# Substitutions in a minibinder against CopY

The target is the bacterial transcriptional repressor CopY.

Target sequence: MARQRSDERPKSRARTLPEKPLSPSEWRVMQACWKLGRTTIRDILLDIADRAPAMSYTTVHMLLSRIVEKGYLALEQDRGNNYYTAAVERESIVRLAAEDFVDNILAGEPKNLEILDEVLAARKAKRPRRRKSS

Starting minibinder: MNMTKKEKKEAIEELISIITTNLIVIYSILDRKPLSKYSIESVKDMLEEIDDSIELIKEIIKS

Predicted starting complex, target first:
Amino acid sequence: MARQRSDERPKSRARTLPEKPLSPSEWRVMQACWKLGRTTIRDILLDIADRAPAMSYTTVHMLLSRIVEKGYLALEQDRGNNYYTAAVERESIVRLAAEDFVDNILAGEPKNLEILDEVLAARKAKRPRRRKSS
Amino acid sequence: MNMTKKEKKEAIEELISIITTNLIVIYSILDRKPLSKYSIESVKDMLEEIDDSIELIKEIIKS
């Protein structure tokens, strides 16, 4: 079996996926971080305010501290400034949550996997109607 | 550093909203059975965020 993995892209920031999931409020902050790249709390505040109800500096600072502790962000201090960079790709977190669901809720049982397939097929059938442009 | 009364009220309201949202999600998770390891860790984490939010509210009130 010749499965070639020619990907040499190092996963540079965090090699260990976090065990703790992101909370709803933390997801809002992380969406800004994934969009902005290496960024500051000021740019994060502006991005959140542009898309959703604004958050105070105090609240975002608390959430950033939690997210860094969990391992989703890397914090770099440079000349008195705090810079935040995503340490985990969003897709990796989604994959981890999905794998946990399959392994623990569905227990890998073929019957349960058939149910999942039916649910996913139903959702795919509803999507194509939005992409049709005349 | 020094927050106005309006800024304090808004920050507290935000933190209350975080607490409320986490409690609703926790309740929803606990209503589902069985509980997975992932769900249990999610509940623990959201409880910790509630604790952090409460402590921050206390700090704002004292400031």

All structures and binding outcomes here are computed predictions, not measurements.

## Round 1: p.Tyr38Arg

Tyr38, in the binder's second helix, rests against the target's Pro21, Ala97 and Asp100. How would you describe the impact of p.Tyr38Arg on predicted binding?

Negative, most likely. The variant has no reliable placement on the target. Arginine probably cannot replace the flat aromatic surface that suits proline and alanine. The starting design stays.

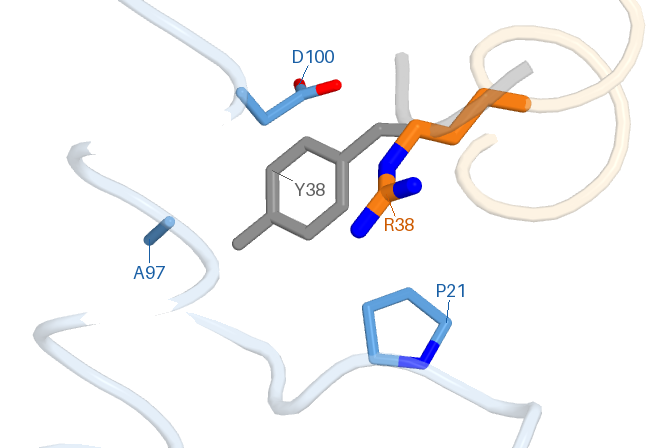
The p.Tyr38Arg site with target Pro21, Ala97 and Asp100, showing the old side chain in gray, the new one in orange and target residues in blue. Each close-up shows one of several predicted models, with close polar atoms joined by dashes; the discussion ignores those that don't recur across predictions.

## Round 2: p.Glu41Asn

Glu41, in the binder's second helix, only grazes the target's Glu19, Lys20 and Pro21. Does p.Glu41Asn leave predicted binding unchanged?

Yes, essentially. Asparagine still brushes Glu19 and Pro21, suggesting that the charge here contributes little. The substitution is not kept.

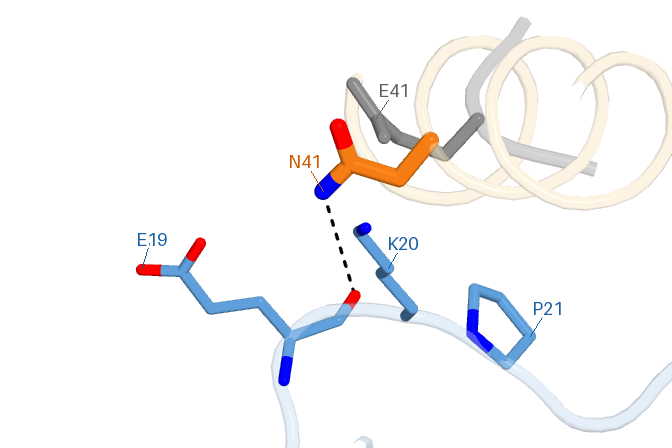
The p.Glu41Asn site with target Glu19, Lys20 and Pro21.

## Round 3: p.Glu14Asn, p.Glu48Asp and p.Glu49Met

In the binder's first helix, Glu14 lies against target Met55 and Ser56 and hydrogen-bonds to Ser56 and Thr59. In the second, Glu48 forms a salt bridge with target Lys20, while Glu49 hydrogen-bonds to Ser23, leans on Arg66 and sits near the like-charged Glu26. Is the variant with all three substitutions a weaker or stronger partner for the target?

Much weaker, the prediction suggests, with no dependable binding position. Removing two carboxylates from polar sites may be costly, but no single change can be blamed. All three are dropped.

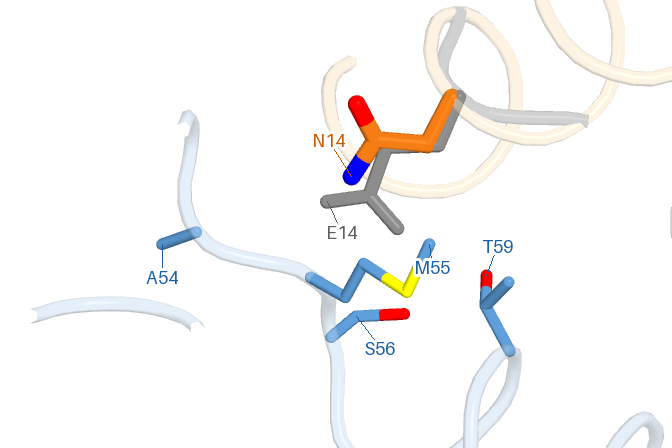
The p.Glu14Asn site with target Ala54, Met55, Ser56 and Thr59, the variant overlaid on the earlier design's pose.

## Round 4: p.Ser36Val, p.Asp45Asn and p.Leu56Val

The binder's loop residue Ser36 skims target Asp100 and Asn104. In its second helix, Asp45 lies near target Glu26, forms salt bridges with Arg66 and Lys70, and hydrogen-bonds to Arg66 through its own backbone. Binder Leu56 nestles against target Thr58 and Met62. How do these three substitutions look for binding?

Very poor; predicted binding deteriorates sharply and the placement becomes uncertain. The set removes a charge and shortens a hydrophobic side chain, but the effects cannot be separated. None is kept.

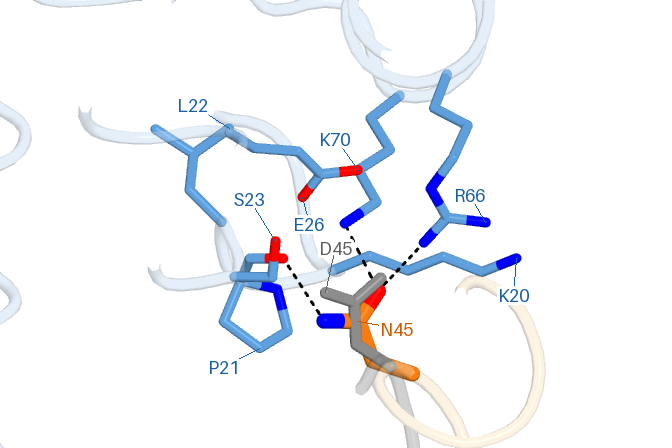
The p.Asp45Asn site with nearby target residues including Glu26, Arg66 and Lys70.

## Round 5: p.Glu14Asp, p.Ile18His and p.Asp45Gln

Binder Glu14 hydrogen-bonds to target Ser56 and Thr59, Ile18 in the same helix contacts target Ser25, and Asp45 pairs with target Arg66 and Lys70. In which direction do these substitutions together push predicted binding?

Steeply downward. No convincing complex emerges, and this round alone cannot say which change is responsible. The starting design remains the best so far.

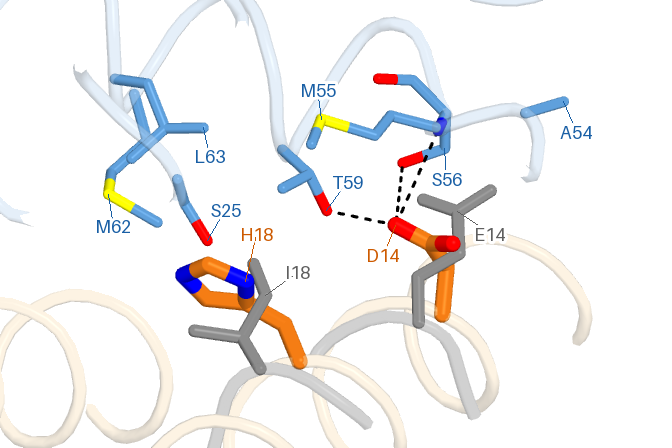
The p.Glu14Asp and p.Ile18His sites with target residues including Ser25, Met55, Ser56, Thr59 and Leu63.

## Round 6: p.Leu15Glu

Leu15, in the binder's first helix, makes only glancing contact with target Thr59 and Met62. For p.Leu15Glu, what is the direction of any change in predicted binding?

Downward, by a wide margin, with no trustworthy pose. Such light contacts do not explain the loss. Perhaps a charge is poorly tolerated beside methionine, or leucine supports the binder's own fold. Leu15 stays.

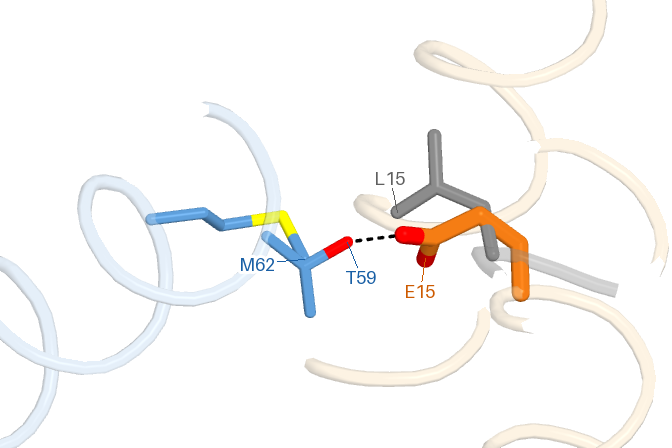
The p.Leu15Glu site with target Thr59 and Met62.

## Round 7: p.Ser36Asn, p.Tyr38Arg and p.Asp52Glu

Binder Ser36 lightly touches target Asp100 and Asn104, and Tyr38 covers target Pro21, Ala97 and Asp100. Asp52, in the binder's second helix, meets target Met62 and forms a salt bridge with Arg66. How would you describe the combined impact on predicted binding?

Negative, most likely. Arg38 forms a salt bridge with Asp100, Glu52 keeps the one with Arg66 but leaves Met62, and Asn36 just reaches Asn104. Binder Glu14 and Lys33 gain contact with target Thr59 and Asn104, respectively. As in round 1, losing the aromatic ring may matter, here despite a new ion pair. The set is dropped.

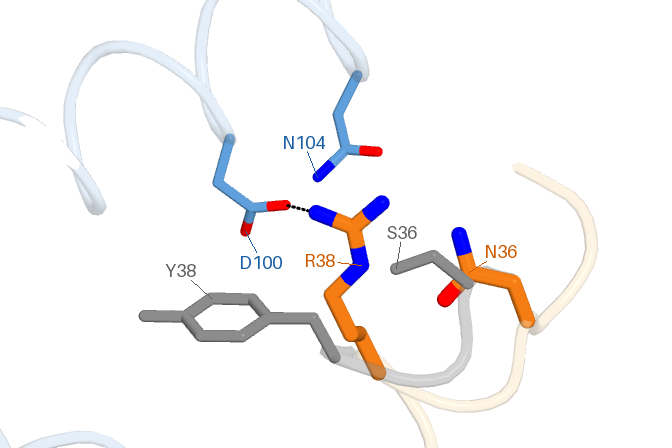
The p.Tyr38Arg and p.Ser36Asn sites with target Asp100 and Asn104, the old binder overlaid on the new pose.

## Round 8: p.Asn22Asp, p.Ile24Ser and p.Glu48Asp

In the binder's first helix, Asn22 grazes target Ser23 and Pro24, while Ile24 has no consistent contact with the target. Binder Glu48 pairs with target Lys20. Do these substitutions leave predicted binding unchanged?

No, it goes up. Asp22 and Ser24 remain as uninvolved as their predecessors, and Asp48 gives up the salt bridge, only brushing Lys20 and Arg66. Binder Glu49, however, gains a salt bridge with Arg66. That may explain the improvement, though no one substitution can be credited. All three carry forward in the new best design so far.

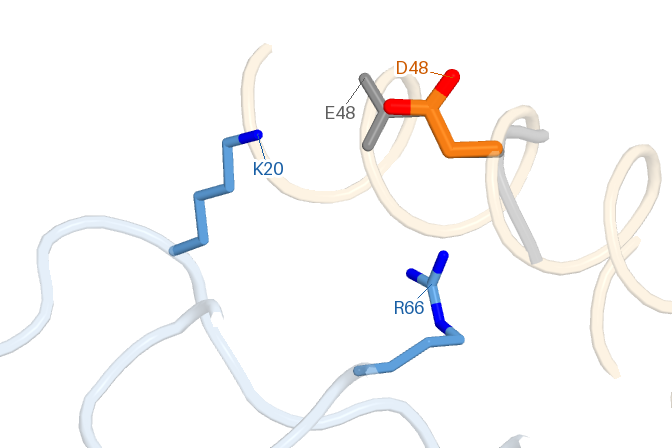
The p.Glu48Asp site with target Lys20 and Arg66.

## Round 9: p.Ile18His

Binder Ile18 sits against target Ser25. With p.Ile18His alone, is the variant a weaker or stronger partner than the best design so far?

Far weaker, it appears from a prediction that cannot place the binder reliably. A polar ring probably fits badly where a branched aliphatic side chain sat. This substitution could also account for the loss in round 5. Ile18 stays.

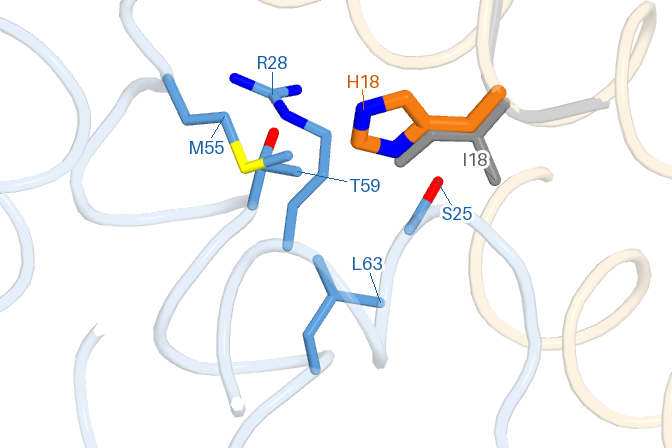
The p.Ile18His site with target Ser25, Arg28, Met55, Thr59 and Leu63, the variant overlaid on the earlier design's pose.

## Round 10: p.Asp52Leu

Binder Asp52 touches target Met62 and forms a salt bridge with Arg66. How does p.Asp52Leu look for binding?

Very poor; predicted binding falls steeply and no clear pose remains. Leucine might suit methionine, but it cannot pair with arginine. The acid probably matters, since glutamate kept that salt bridge in round 7. Asp52 stays.

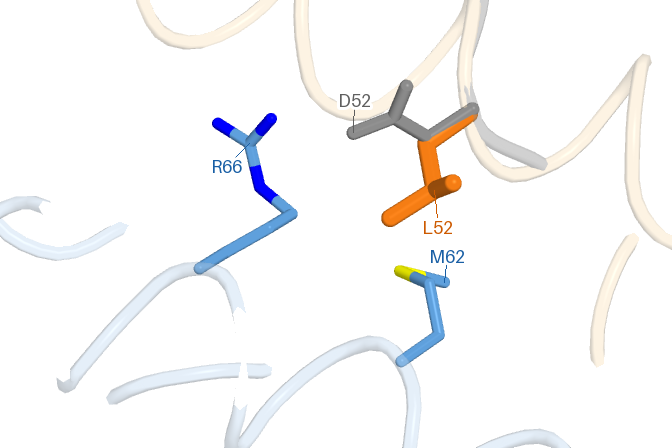
The p.Asp52Leu site with target Met62 and Arg66, the variant overlaid on the earlier design's pose.

## Round 11: p.Glu14Asp

Binder Glu14 lies against target Met55 and Ser56, hydrogen-bonding to Thr59 and to both the backbone and side chain of Ser56. In which direction does p.Glu14Asp alone push predicted binding?

Upward. Aspartate keeps both bonds to Ser56 and rests against Met55 and Thr59, though it loses the hydrogen bond to Thr59. Binder Ile18 now reaches target Leu63, while Leu15 loses a contact it had been making with Thr59. The shorter acid may let the helix settle more favorably, a benefit that its companions in round 5 could have masked. This becomes the best design so far.

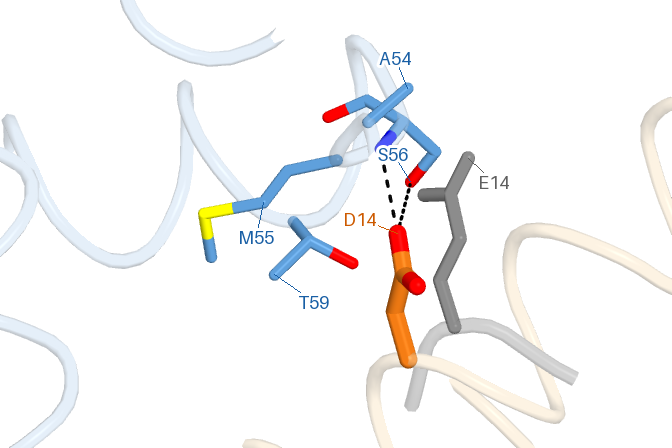
The p.Glu14Asp site with target Ala54, Met55, Ser56 and Thr59.

## Round 12: p.Asp45Thr

Binder Asp45 forms salt bridges with target Arg66 and Lys70 but also lies near the acidic Glu26. For p.Asp45Thr, what is the direction of any change in predicted binding?

There is no clear change. Threonine hydrogen-bonds to both basic residues, keeps the backbone bond to Arg66 and contacts Pro21. Binder Asp48 loses a salt bridge it had by now formed with Arg66. The new contacts and relief from Glu26 repulsion may offset the lost ion pairs. Asp45 is retained.

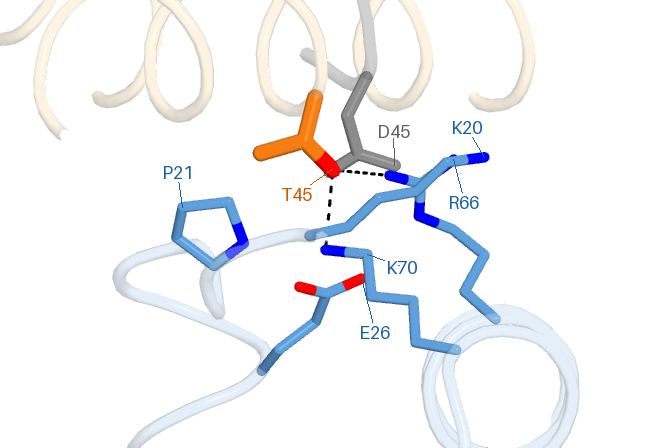
The p.Asp45Thr site with target Lys20, Pro21, Glu26, Arg66 and Lys70.

## Round 13: p.Ala11Thr

Ala11, in the binder's first helix, scarcely reaches target Ser56 and Thr59. How would you describe the impact of p.Ala11Thr on predicted binding?

Positive, most likely. Threonine hydrogen-bonds to Ser56 and fits against Thr58, and binder Asp14 regains the hydrogen bond to Thr59. A little more bulk and a hydroxyl seem to suit this patch of serine and threonines. The variant becomes the best design so far.

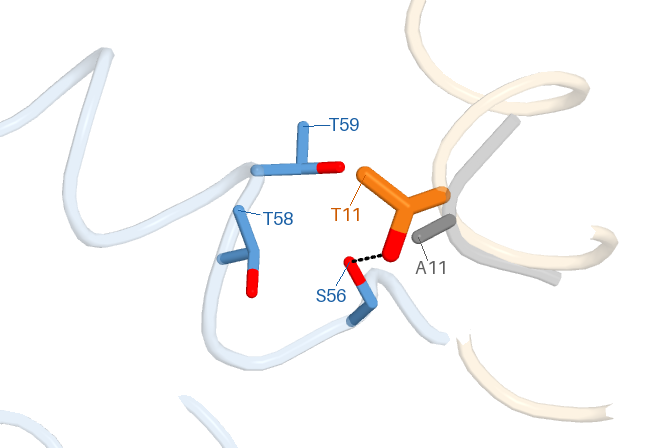
The p.Ala11Thr site with target Ser56, Thr58 and Thr59.

## Round 14: p.Glu49Tyr

Binder Glu49, close to target Glu26, hydrogen-bonds to Ser23 and both leans on and forms a salt bridge with Arg66. Does p.Glu49Tyr leave predicted binding unchanged?

No, it goes down sharply, and the binder has no dependable position. Tyrosine removes the charge and adds a bulky ring, which probably outweighs any relief from Glu26 repulsion. Glu49 stays.

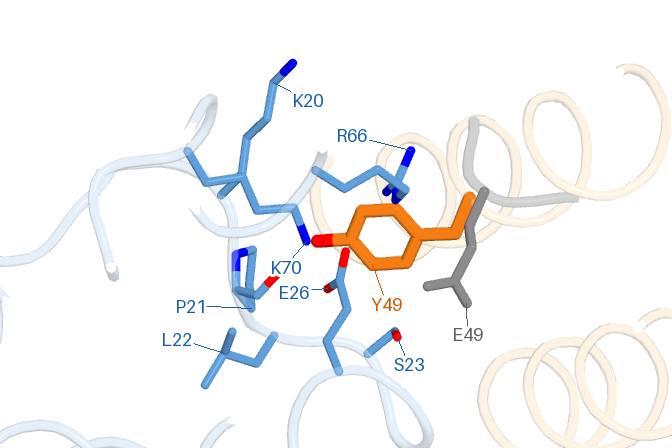
The p.Glu49Tyr site with target residues including Ser23, Glu26 and Arg66, the variant overlaid on the earlier design's pose.

## Round 15: p.Thr21Glu

Thr21, in the binder's first helix, rests on target Pro24. Is the p.Thr21Glu variant predicted to be a weaker or stronger partner?

Apparently neither. Glutamate keeps the Pro24 contact and adds a salt bridge with target Arg28. That pair may gain little over the contacts both groups can make with water. The substitution is not kept.

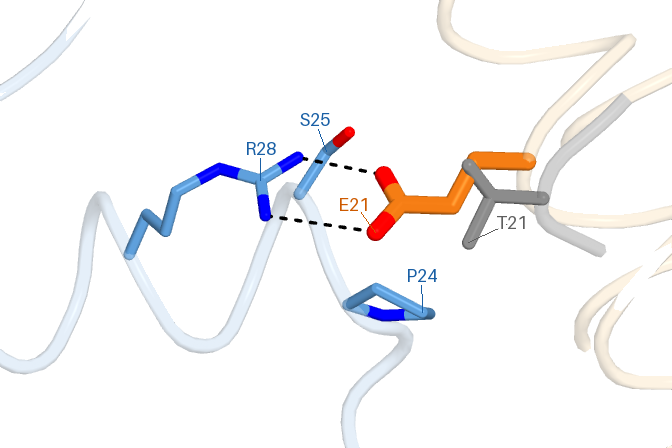
The p.Thr21Glu site with target Pro24, Ser25 and Arg28.

## Round 16: p.Thr11Val, p.Asp22Gly and p.Arg32Gln

Binder Thr11 hydrogen-bonds to target Ser56 and touches Thr58, while Asp22 skims target Ser23 and Pro24. Arg32, in the binder's loop, makes no lasting contact with the target. How do these substitutions look for binding?

Very poor; predicted binding drops heavily, without a credible pose. Valine lacks threonine's hydroxyl and glycine can destabilize a helix, but neither effect is isolated here. All three are dropped.

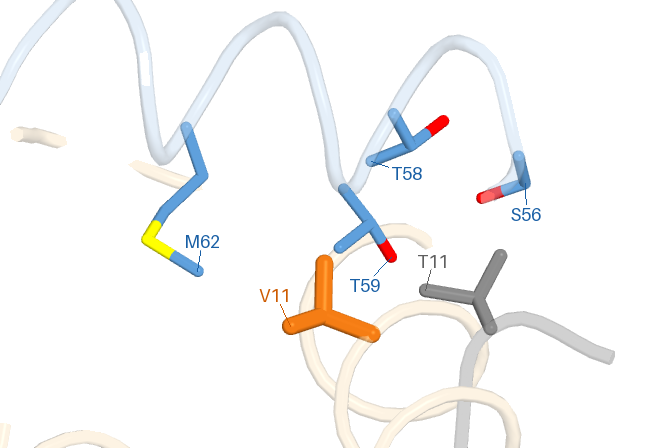
The p.Thr11Val site with target Ser56, Thr58, Thr59 and Met62.

## Round 17: p.Ile18Tyr, p.Asp45Glu and p.Glu49Val

Binder Ile18 contacts target Ser25 and Leu63, Asp45 pairs with target Arg66 and Lys70, and Glu49 engages target Ser23 and Arg66. In which direction do these substitutions push predicted binding?

Far downward, leaving the placement unresolved. A ring at position 18 and loss of the acid at 49 echo rounds 9 and 14, so either could be responsible. The effect of Glu45 itself is unknown, and none is kept.

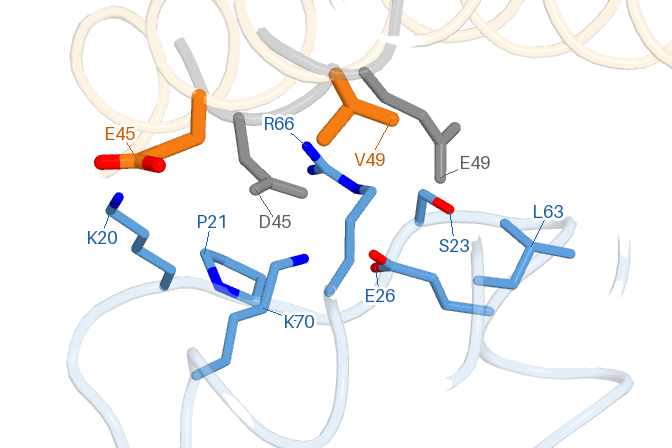
The p.Asp45Glu and p.Glu49Val sites with target residues including Ser23, Glu26, Arg66 and Lys70, the variant overlaid on the earlier design's pose.

## Round 18: p.Leu56Ile

Binder Leu56 lies against target Thr58 and Met62. For p.Leu56Ile, what is the direction of any change in predicted binding?

There is no appreciable change. Isoleucine keeps the Met62 contact and loses Thr58, suggesting that a similarly sized hydrophobic side chain is enough. Leu56 stays.

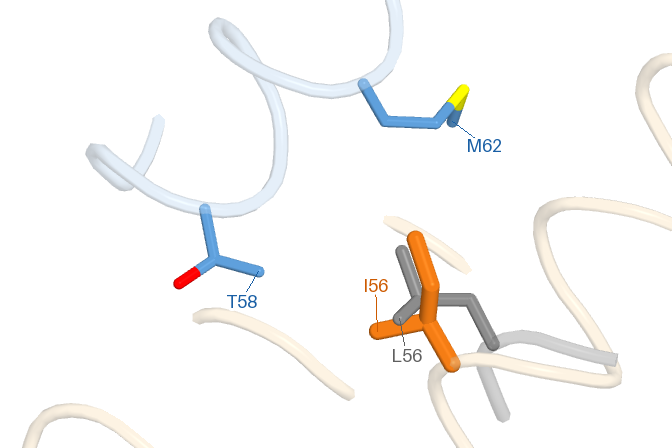
The p.Leu56Ile site with target Thr58 and Met62.

## Which design is best overall?

The round 13 design, carrying p.Ala11Thr, p.Glu14Asp, p.Asn22Asp, p.Ile24Ser and p.Glu48Asp, is predicted to bind far better than the start, with a confidently modelled interface.

Final sequence: MNMTKKEKKETIEDLISIITTDLSVIYSILDRKPLSKYSIESVKDMLDEIDDSIELIKEIIKS

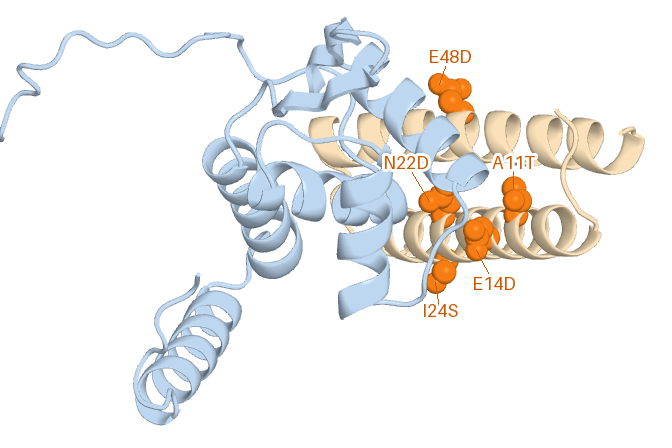
The final complex, with the target pale blue, the binder pale orange and side chains that differ from the start as orange spheres.

## What does CopY want from a binder?

On the binder's first helix, the predictions favor short polar side chains at 11 and 14, threonine and aspartate, facing the target's Ser56, Thr58 and Thr59. They also favor keeping aliphatic Leu15 and Ile18, the latter against target Ser25 and Leu63.

On the second helix, they favor the acids Glu49 and Asp52 around target Arg66. Binder position 45 accepts aspartate or threonine for polar contacts with Arg66 and Lys70. Aromatic Tyr38 suits the target's Pro21, Leu96 and Asp100, and leucine or isoleucine at binder position 56 covers target Met62. Binder positions 21 and 41 tolerate the changes tried.

The predictions argue against glutamate at 15, rings at 18, arginine at 38, and hydrophobic or aromatic replacements for the acids at 49 and 52. They also caution that an extra salt bridge alone need not improve a design.